User: Which surface of the UBN2_2 domain-containing protein from Rosoideae does this nanobody cover?

Target: MNMAFGVNQIATLHGSNFKKWKQDLELCLGMADYDHVLKENPPAALTETSSKSEKSAFKSWHKNNRMSLMIMKRSMSEAVRGGIPESEFAREYLGFIEERFKLSDKAEVGNLLNKLIPMKFDGVGSIREYIMKGIDVAAKLKNLNIPIDDALIVHLVLNSLPDQYSQI

Starting nanobody: EVQVVESGGGLVQPGGSLRLSCAASGFDLFAESARAGWYRQAPGNQHERVAIIKSSGTTRYPDSVKGRFTISRDNAKNTGYLQMNSLKSEDTAVYYCAALDKSAGFHYYWGQGTQVTVSS

Predicted starting complex, target first:
């Protein structure tokens, strides 16, 4: 796979590119050294007796958090952004995004399985093309981390053929 | 306009060393808004940040490479380096030089990568 080099931006998040978007986001936030706000709790609230060091760490953490939120929101389509609950914290906001797209992956897995399991060859067209369609669906499931053993694919496809092919 | 180009990859035995170079053009690695770093990716894995250096000279490393890898820069050549020592088989990956310009809307620049293979 050819890697694009040169000037890059985080891909705009929409319904079909969550994996690419998250990869771009992690590269960008890691390079900016902002990614700690995704892993650490915010510092304690400042008081009248907070030290200079505590005030500086508080300001830095919240700046990095605010910048991370801006980067995520800027890289989302309006449709996607409108469906994500608001948060003042980047960690929580990313969590909402991840949950939205975890459900989308589950729905796609379900759609692919609903296509694969009941597949039947109706005798019209090429049996070879029918078999290749089943293999294609299995490959898509593998890409969603549901590996289907090749032997299982063969059995599913063979069981989906009309009885006239079972004698041959 | 802006390019970063990696070099210095190759085949090395476990315990060996390599020095990767990242030549930047159109981008000042010493600008206050600049960040430079190295990422790696083995087949089937996500990208892993293995080093960053800020304009201040501050460096960050993950535990997997801390003490073995060192990022540096050369002002005169506008070039970044990754010195990799005590290499292990799990360090086998394509290594990418990356740069970020915080003042340009967080645009980042990414090279084509250089292969590092650690094999006996």
């Amino acid at each position: 796979m050819n890697m694009a080099f040169g000037v890059n931006q985080i891909a705009t998040l929409h319904g079909s590119n969550f994996k690419k978007w998250k990869q771009d986001l992690e590269l960008c936030l890691g390079m900016a050294d902002y990614d700690h706000v995704l892993k650490e709790n915010p510092p304690a609230a400042l008081t009248e007796t907070s030290s200079k060091s505590e005030k500086s760490a508080f300001k830095s953490w919240h700046k990095n958090n605010r910048m991370s939120l801006m980067i995520m929101k800027r890289s989302m389509s309006e449709a996607v952004r409108g469906g994500i609950p608001e948060s003042e914290f980047a960690r929580e906001y990313l969590g909402f995004i991840e949950e939205r797209f975890k459900l989308s992956d589950k729905a796609e897995v379900g759609n692919l399985l609903n296509k694969l399991i009941p597949m039947k060859f109706d005798g019209v067209g090429s049996i070879r093309e029918y078999i290749m369609k089943g293999i294609d669906v299995a490959a898509k499931l593998k890409n969603l981390n549901i590996p289907i053993d090749d032997a299982l694919i063969v059995h599913l496809v063979l069981n989906s053929l009309p009885d006239q092919y079972s004698q041959i | 306009e802006v390019q970063v180009v990696e070099s210095g990859g190759g085949l090395v035995q476990p315990g060996g060393s390599l020095r990767l170079s990242c030549a930047a053009s159109g981008f000042d690695l010493f600008a206050e808004s600049a960040r430079a770093g190295w990422y790696r990716q083995a087949p089937g894995n996500q990208h892993e940040r293995v080093a960053i250096i800020k304009s201040s000279g501050t460096t960050r490393y993950p535990d997997s490479v801390k003490g073995r890898f060192t990022i540096s820069r050369d002002n005169a050549k506008n070039t970044g380096y990754l010195q990799m020592n005590s290499l292990k088989s799990e360090d086998t990956a394509v290594y990418y030089c990356a740069a970020l310009d915080k003042s340009a809307g967080f645009h980042y620049y990414w090279g084509q990568g250089t292969q590092v293979t650690v094999s006996s």

Expert: It covers the target's N-terminal loop around Phe5 to Gln9 and a neighbouring, mostly helical patch. There the target offers hydrophobic Leu27, Met31, Ala32, Tyr34 and Ile71 beside acidic Asp33 and Asp35. All structures and binding outcomes here are computed, with no experimental measurement behind them. Numbering runs sequentially along each chain rather than following an antibody scheme.

User: What does F106Y/Y108Q do in the binder's CDR3?

Expert: Binder Phe106 lies against target Ala32, Tyr34, Met67, Met70 and Ile71, while binder Tyr108 contacts target Asn8 and Gln9 and hydrogen-bonds to Asp24. Computed binding goes up, making this variant the reference, the design that subsequent mutations build on and are compared with. Tyr106 hydrogen-bonds to target Tyr34 and reaches Cys28, while Gln108 keeps only a backbone bond to target Asn8. Either mutation could be responsible.

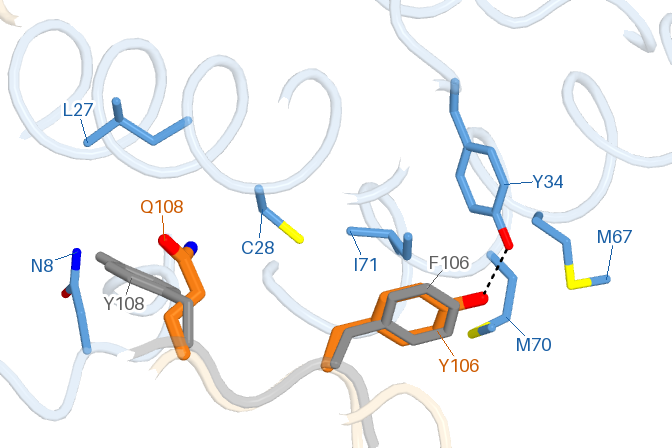
F106Y/Y108Q is shown with old side chains gray, new ones orange and target residues blue, including Asn8, Cys28, Tyr34 and Ile71. Here and below, any dashes link polar atoms that lie close in one sampled model; the text follows the consensus of the predictions, so the two can differ.

User: What about H107Y, between those two?

Expert: Binder His107 rests against target Gln9. With tyrosine, predicted binding is weaker, so histidine stays. The new ring meets target Asn8 instead, suggesting that it is too large to settle beside Gln9.

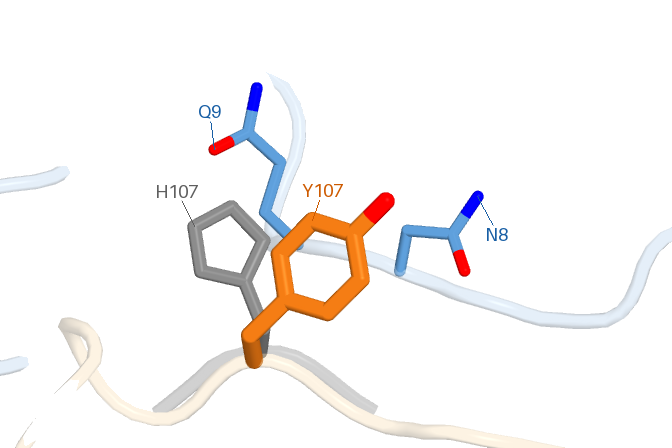
H107Y is shown beside target Asn8 and Gln9.

User: How does Y106V fare?

Expert: Binder Tyr106 touches target Cys28, Ala32 and Ile71 as well as its hydrogen-bond partner, Tyr34. The variant comes out far behind in the prediction and is dropped. It has no reliably modelled position on the target, but valine is probably too short to span the patch that the ring covers.

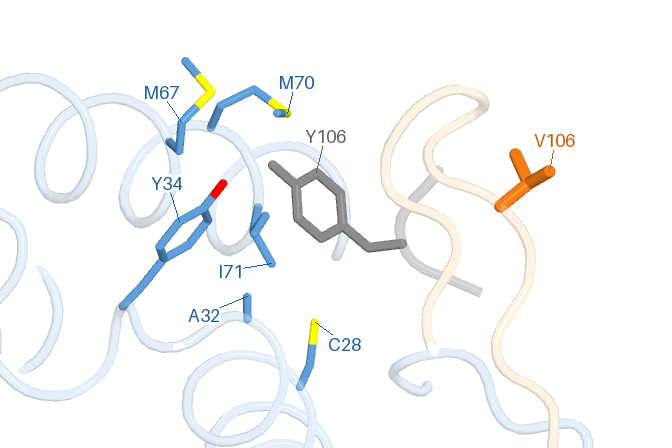
Y106V is overlaid on the reference pose, near target Cys28, Ala32, Tyr34 and Ile71.

User: And L100Y?

Expert: Leu100, in the binder's CDR3, sits against target Met31 and Ala32. Computed binding goes down sharply, and leucine is retained. The modelled complex is too uncertain to assign new contacts, though a long, rigid ring may crowd a space that suits leucine.

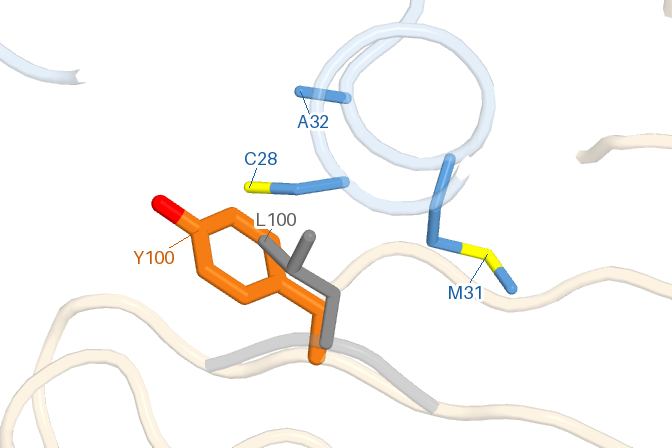
L100Y is superimposed on the reference pose beside target Cys28, Met31 and Ala32.

User: What happens with L100V/K102V?

Expert: Besides replacing that same leucine, it removes binder Lys102, which lies near the like charge of target Lys63. This variant is a poorer predicted binder, leaving the reference unchanged. No dependable binding geometry emerges. Shortening the leucine may cost more than relieving the repulsion gains, but the two effects cannot be separated.

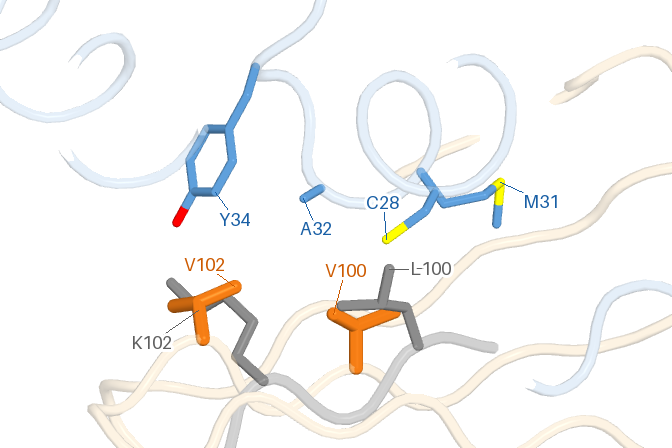
L100V/K102V is shown with target Cys28, Met31, Ala32 and Tyr34.

User: What does H107T do?

Expert: The binder's His107 still leans on target Gln9. Threonine is predicted to be helpful and enters the reference. It keeps that contact and adds a hydrogen bond to Gln9. Elsewhere, binder His47 reaches target Met3, and binder Gln108 settles against target Asn8 and Met31. A compact polar residue may let this stretch fit more closely.

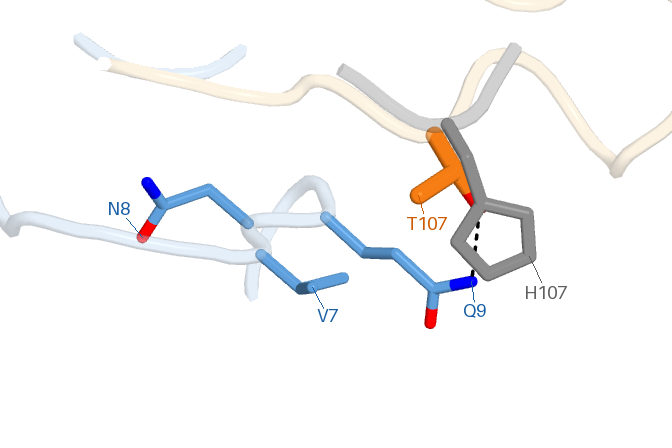
H107T is shown alongside target Val7, Asn8 and Gln9.

User: How about I52V in CDR2?

Expert: Binder Ile52 touches target Asp33 in the reference. Predicted binding is essentially unchanged, and isoleucine stays. Valine makes no consistent target contact, and binder Arg35 and Tyr39 lose some interactions around target Leu27 and Met31. The contacts do not explain why these losses are tolerated.

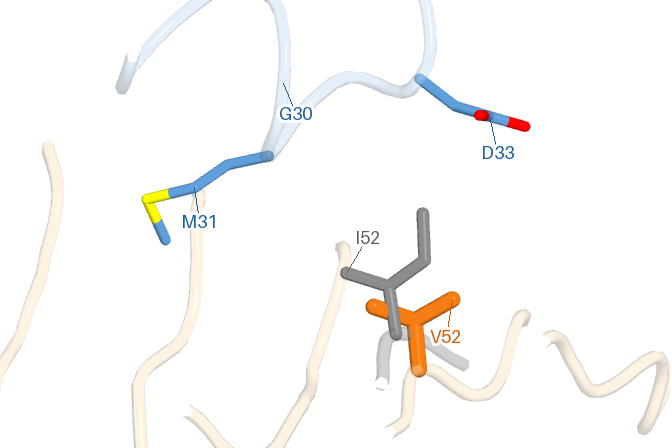
I52V is shown near target Gly30, Met31 and Asp33.

User: And R35Y in CDR1?

Expert: Binder Arg35 lies along target Met31. The mutation is predicted to be harmful and is not kept. Tyrosine touches target Ala32 instead, while binder Gln108 loses its packing against target Asn8 and Met31. The ring may fit poorly over the methionine and disturb CDR3.

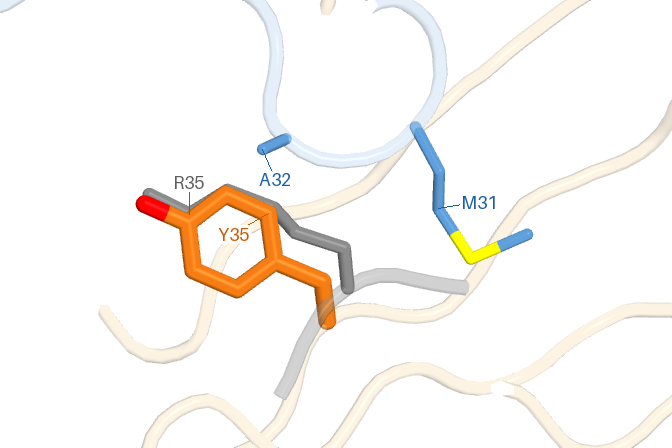
R35Y is shown with target Met31 and Ala32.

User: What comes of A98G/G105D?

Expert: Binder Ala98 contacts target Met31, whereas binder Gly105 has no regular partner. Predicted binding is stronger, so both mutations join the reference. Asp105 forms a salt bridge with target Arg74, and Gly98 only grazes Met31. Binder Tyr39 gains target Met3, although binder Gln108 and Trp110 lose some packing. The new charge pair is a plausible cause, but neither mutation is tested alone.

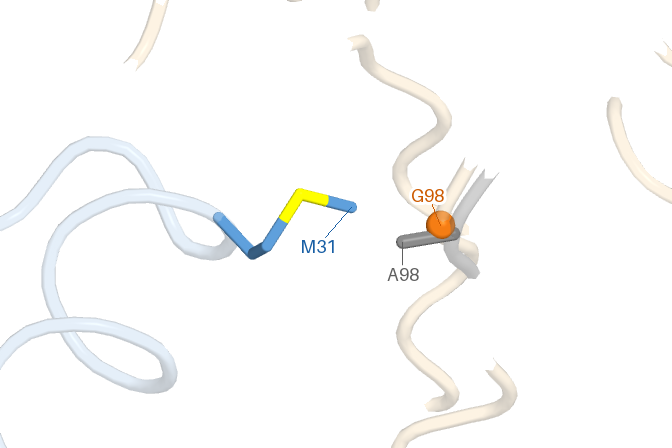
The A98G mutation is shown beside target Met31.

User: What does T107H do in this background?

Expert: Binder Thr107 touches and hydrogen-bonds to target Gln9. Restoring histidine comes out behind in the prediction, so threonine remains. Histidine also bonds to Gln9 and contacts target Asn8, but binder Tyr39 loses target Met3, and binder Trp110 loses its backbone bond to target Gly6. Threonine's advantage therefore seems to involve its fit along the loop, beyond the hydrogen bond alone.

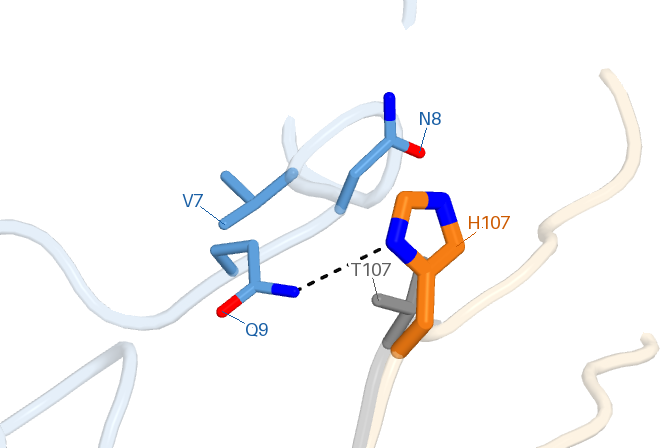
T107H is shown next to target Val7, Asn8 and Gln9.

User: How does Y106W compare?

Expert: Binder Tyr106 covers target Cys28, Ala32, Tyr34 and Ile71, hydrogen-bonding to Tyr34. Tryptophan is predicted to be harmless but no improvement, so the reference keeps tyrosine. The larger ring gives up that bond and Ala32 while reaching target Met67 and Met70. Broader hydrophobic contact may compensate, suggesting that aromatic coverage matters more than this particular bond.

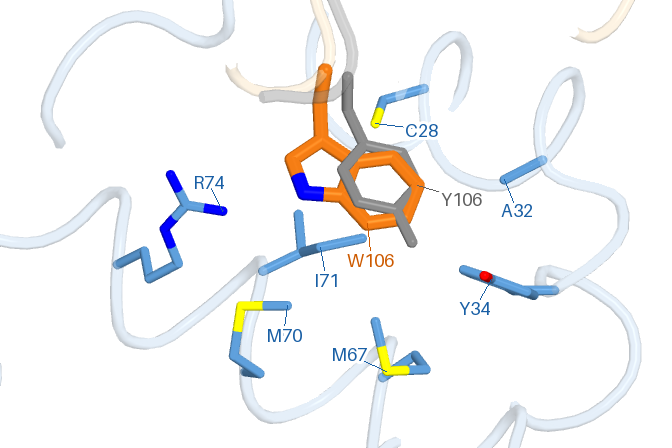
Y106W is shown among target Cys28, Tyr34, Met67, Met70 and Ile71.

User: What about R35I?

Expert: The binder's Arg35 still rests on target Met31. Computed binding goes up, and this variant becomes the reference. Isoleucine contacts both Met31 and Ala32 of the target, although a few interactions elsewhere disappear, including binder Tyr39's bond to the Met31 backbone. A branched aliphatic side chain probably suits this nonpolar spot better than charged arginine or bulky tyrosine.

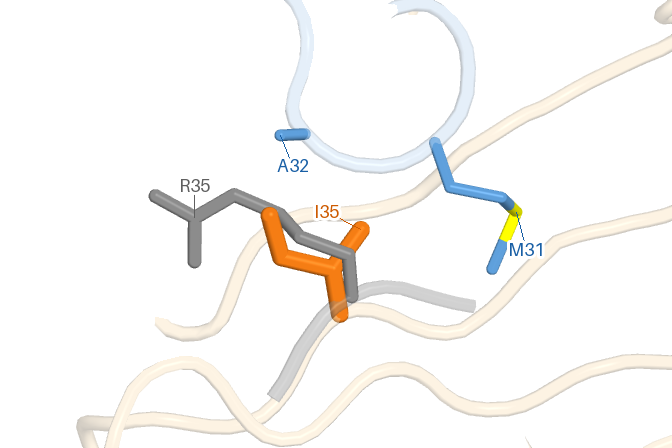
R35I is shown against target Met31 and Ala32.

User: What happens with A36F/Y106V?

Expert: Binder Ala36 only brushes target Met31, while binder Tyr106 spans target Cys28, Ala32, Tyr34, Met67 and Ile71. The variant is a much poorer predicted binder and is set aside. Phe36 hardly engages Met31 either, and Val106 retains just Cys28 and Ile71. Losing the ring at 106 probably explains much of this, given the earlier result for Y106V alone; the effect of A36F is unresolved.

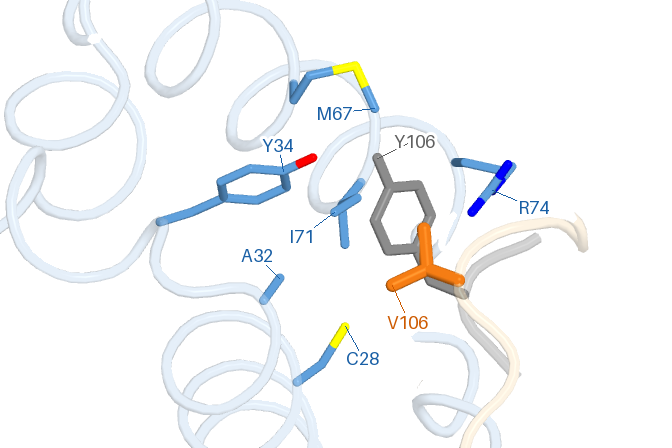
The Y106V mutation is shown with target Cys28, Tyr34, Met67 and Ile71.

User: And K54Y?

Expert: Lys54, in the binder's CDR2, lies against target Asp33 and forms a salt bridge with it. Predicted binding is far weaker, so lysine stays. The variant cannot be placed on the target with confidence. A likely reason is that neutral, bulky tyrosine cannot replace the charge pairing.

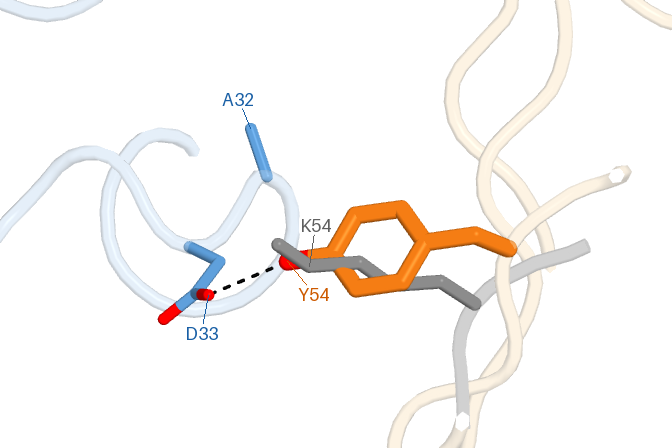
K54Y is shown near target Ala32 and Asp33.

User: What does G37K/I52P do?

Expert: Binder Gly37 makes only marginal contact with target Met31, and binder Ile52 touches target Met31 and Asp33. Computed binding goes down, and neither mutation is kept. Lys37 reaches target Met31, bonds to the Gly30 backbone and pairs with Asp33, while Pro52 has no lasting contact. Binder Lys54 loses its hold on Asp33, and binder Arg60 loses packing there. The new lysine may displace existing partners, or proline may distort CDR2.

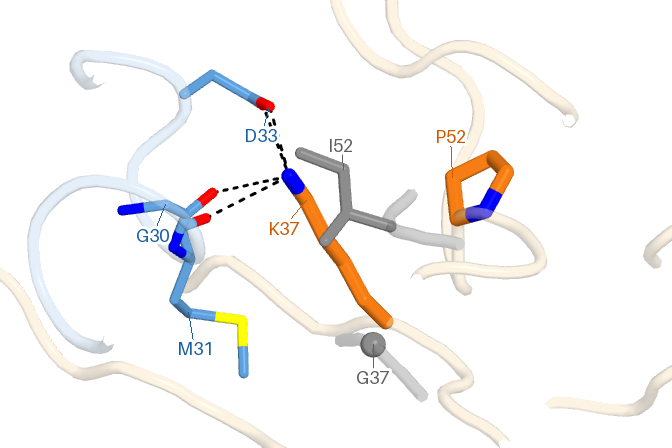
G37K/I52P is shown with target Gly30, Met31 and Asp33.

User: Which design is best overall?

Expert: The reference carrying R35I/A98G/G105D/F106Y/H107T/Y108Q comes out far ahead of the start in the prediction, with a confidently modelled interface.

Its sequence is: EVQVVESGGGLVQPGGSLRLSCAASGFDLFAESAIAGWYRQAPGNQHERVAIIKSSGTTRYPDSVKGRFTISRDNAKNTGYLQMNSLKSEDTAVYYCGALDKSADYTQYWGQGTQVTVSS

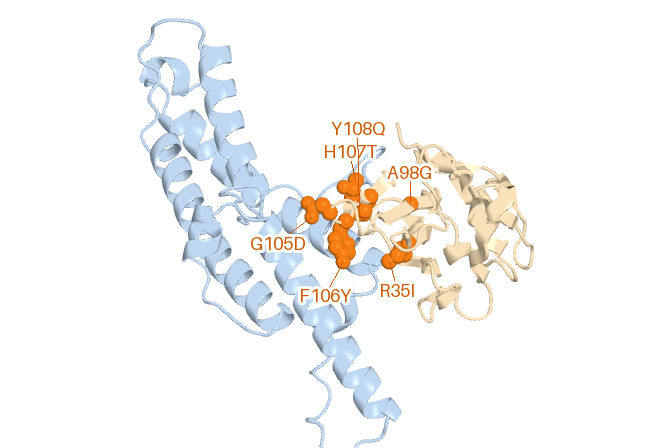
The whole final complex is shown with the target pale blue, the binder pale orange and side chains that differ from the start as orange spheres.

User: What does this target want from a binder?

Expert: The predictions favor medium-sized aliphatic side chains over target Met31 and Ala32, supplied by binder Ile35 and Leu100. They also favor a large aromatic, tyrosine or tryptophan, at binder position 106 against target Cys28, Tyr34 and Ile71. Binder Tyr39 and Trp110 cover target Met3, Leu27 and Met31, though neither is varied.

Around this core, the models favor complementary charges: binder Arg49, Lys54 and Arg60 at target Asp33, and possibly binder Asp105 at target Arg74. Along the target's N-terminal loop, they favor small, polar Thr107 on the binder, with backbone bonds from binder Gln108 and Trp110.

On the binder, the predictions argue against tyrosine at 35, 54 or 100, histidine or tyrosine at 107, and shrinking 106 to valine. Here an aromatic ring appears useful where the target offers a broad patch to receive it, and costly where it replaces a snug fit or a salt bridge.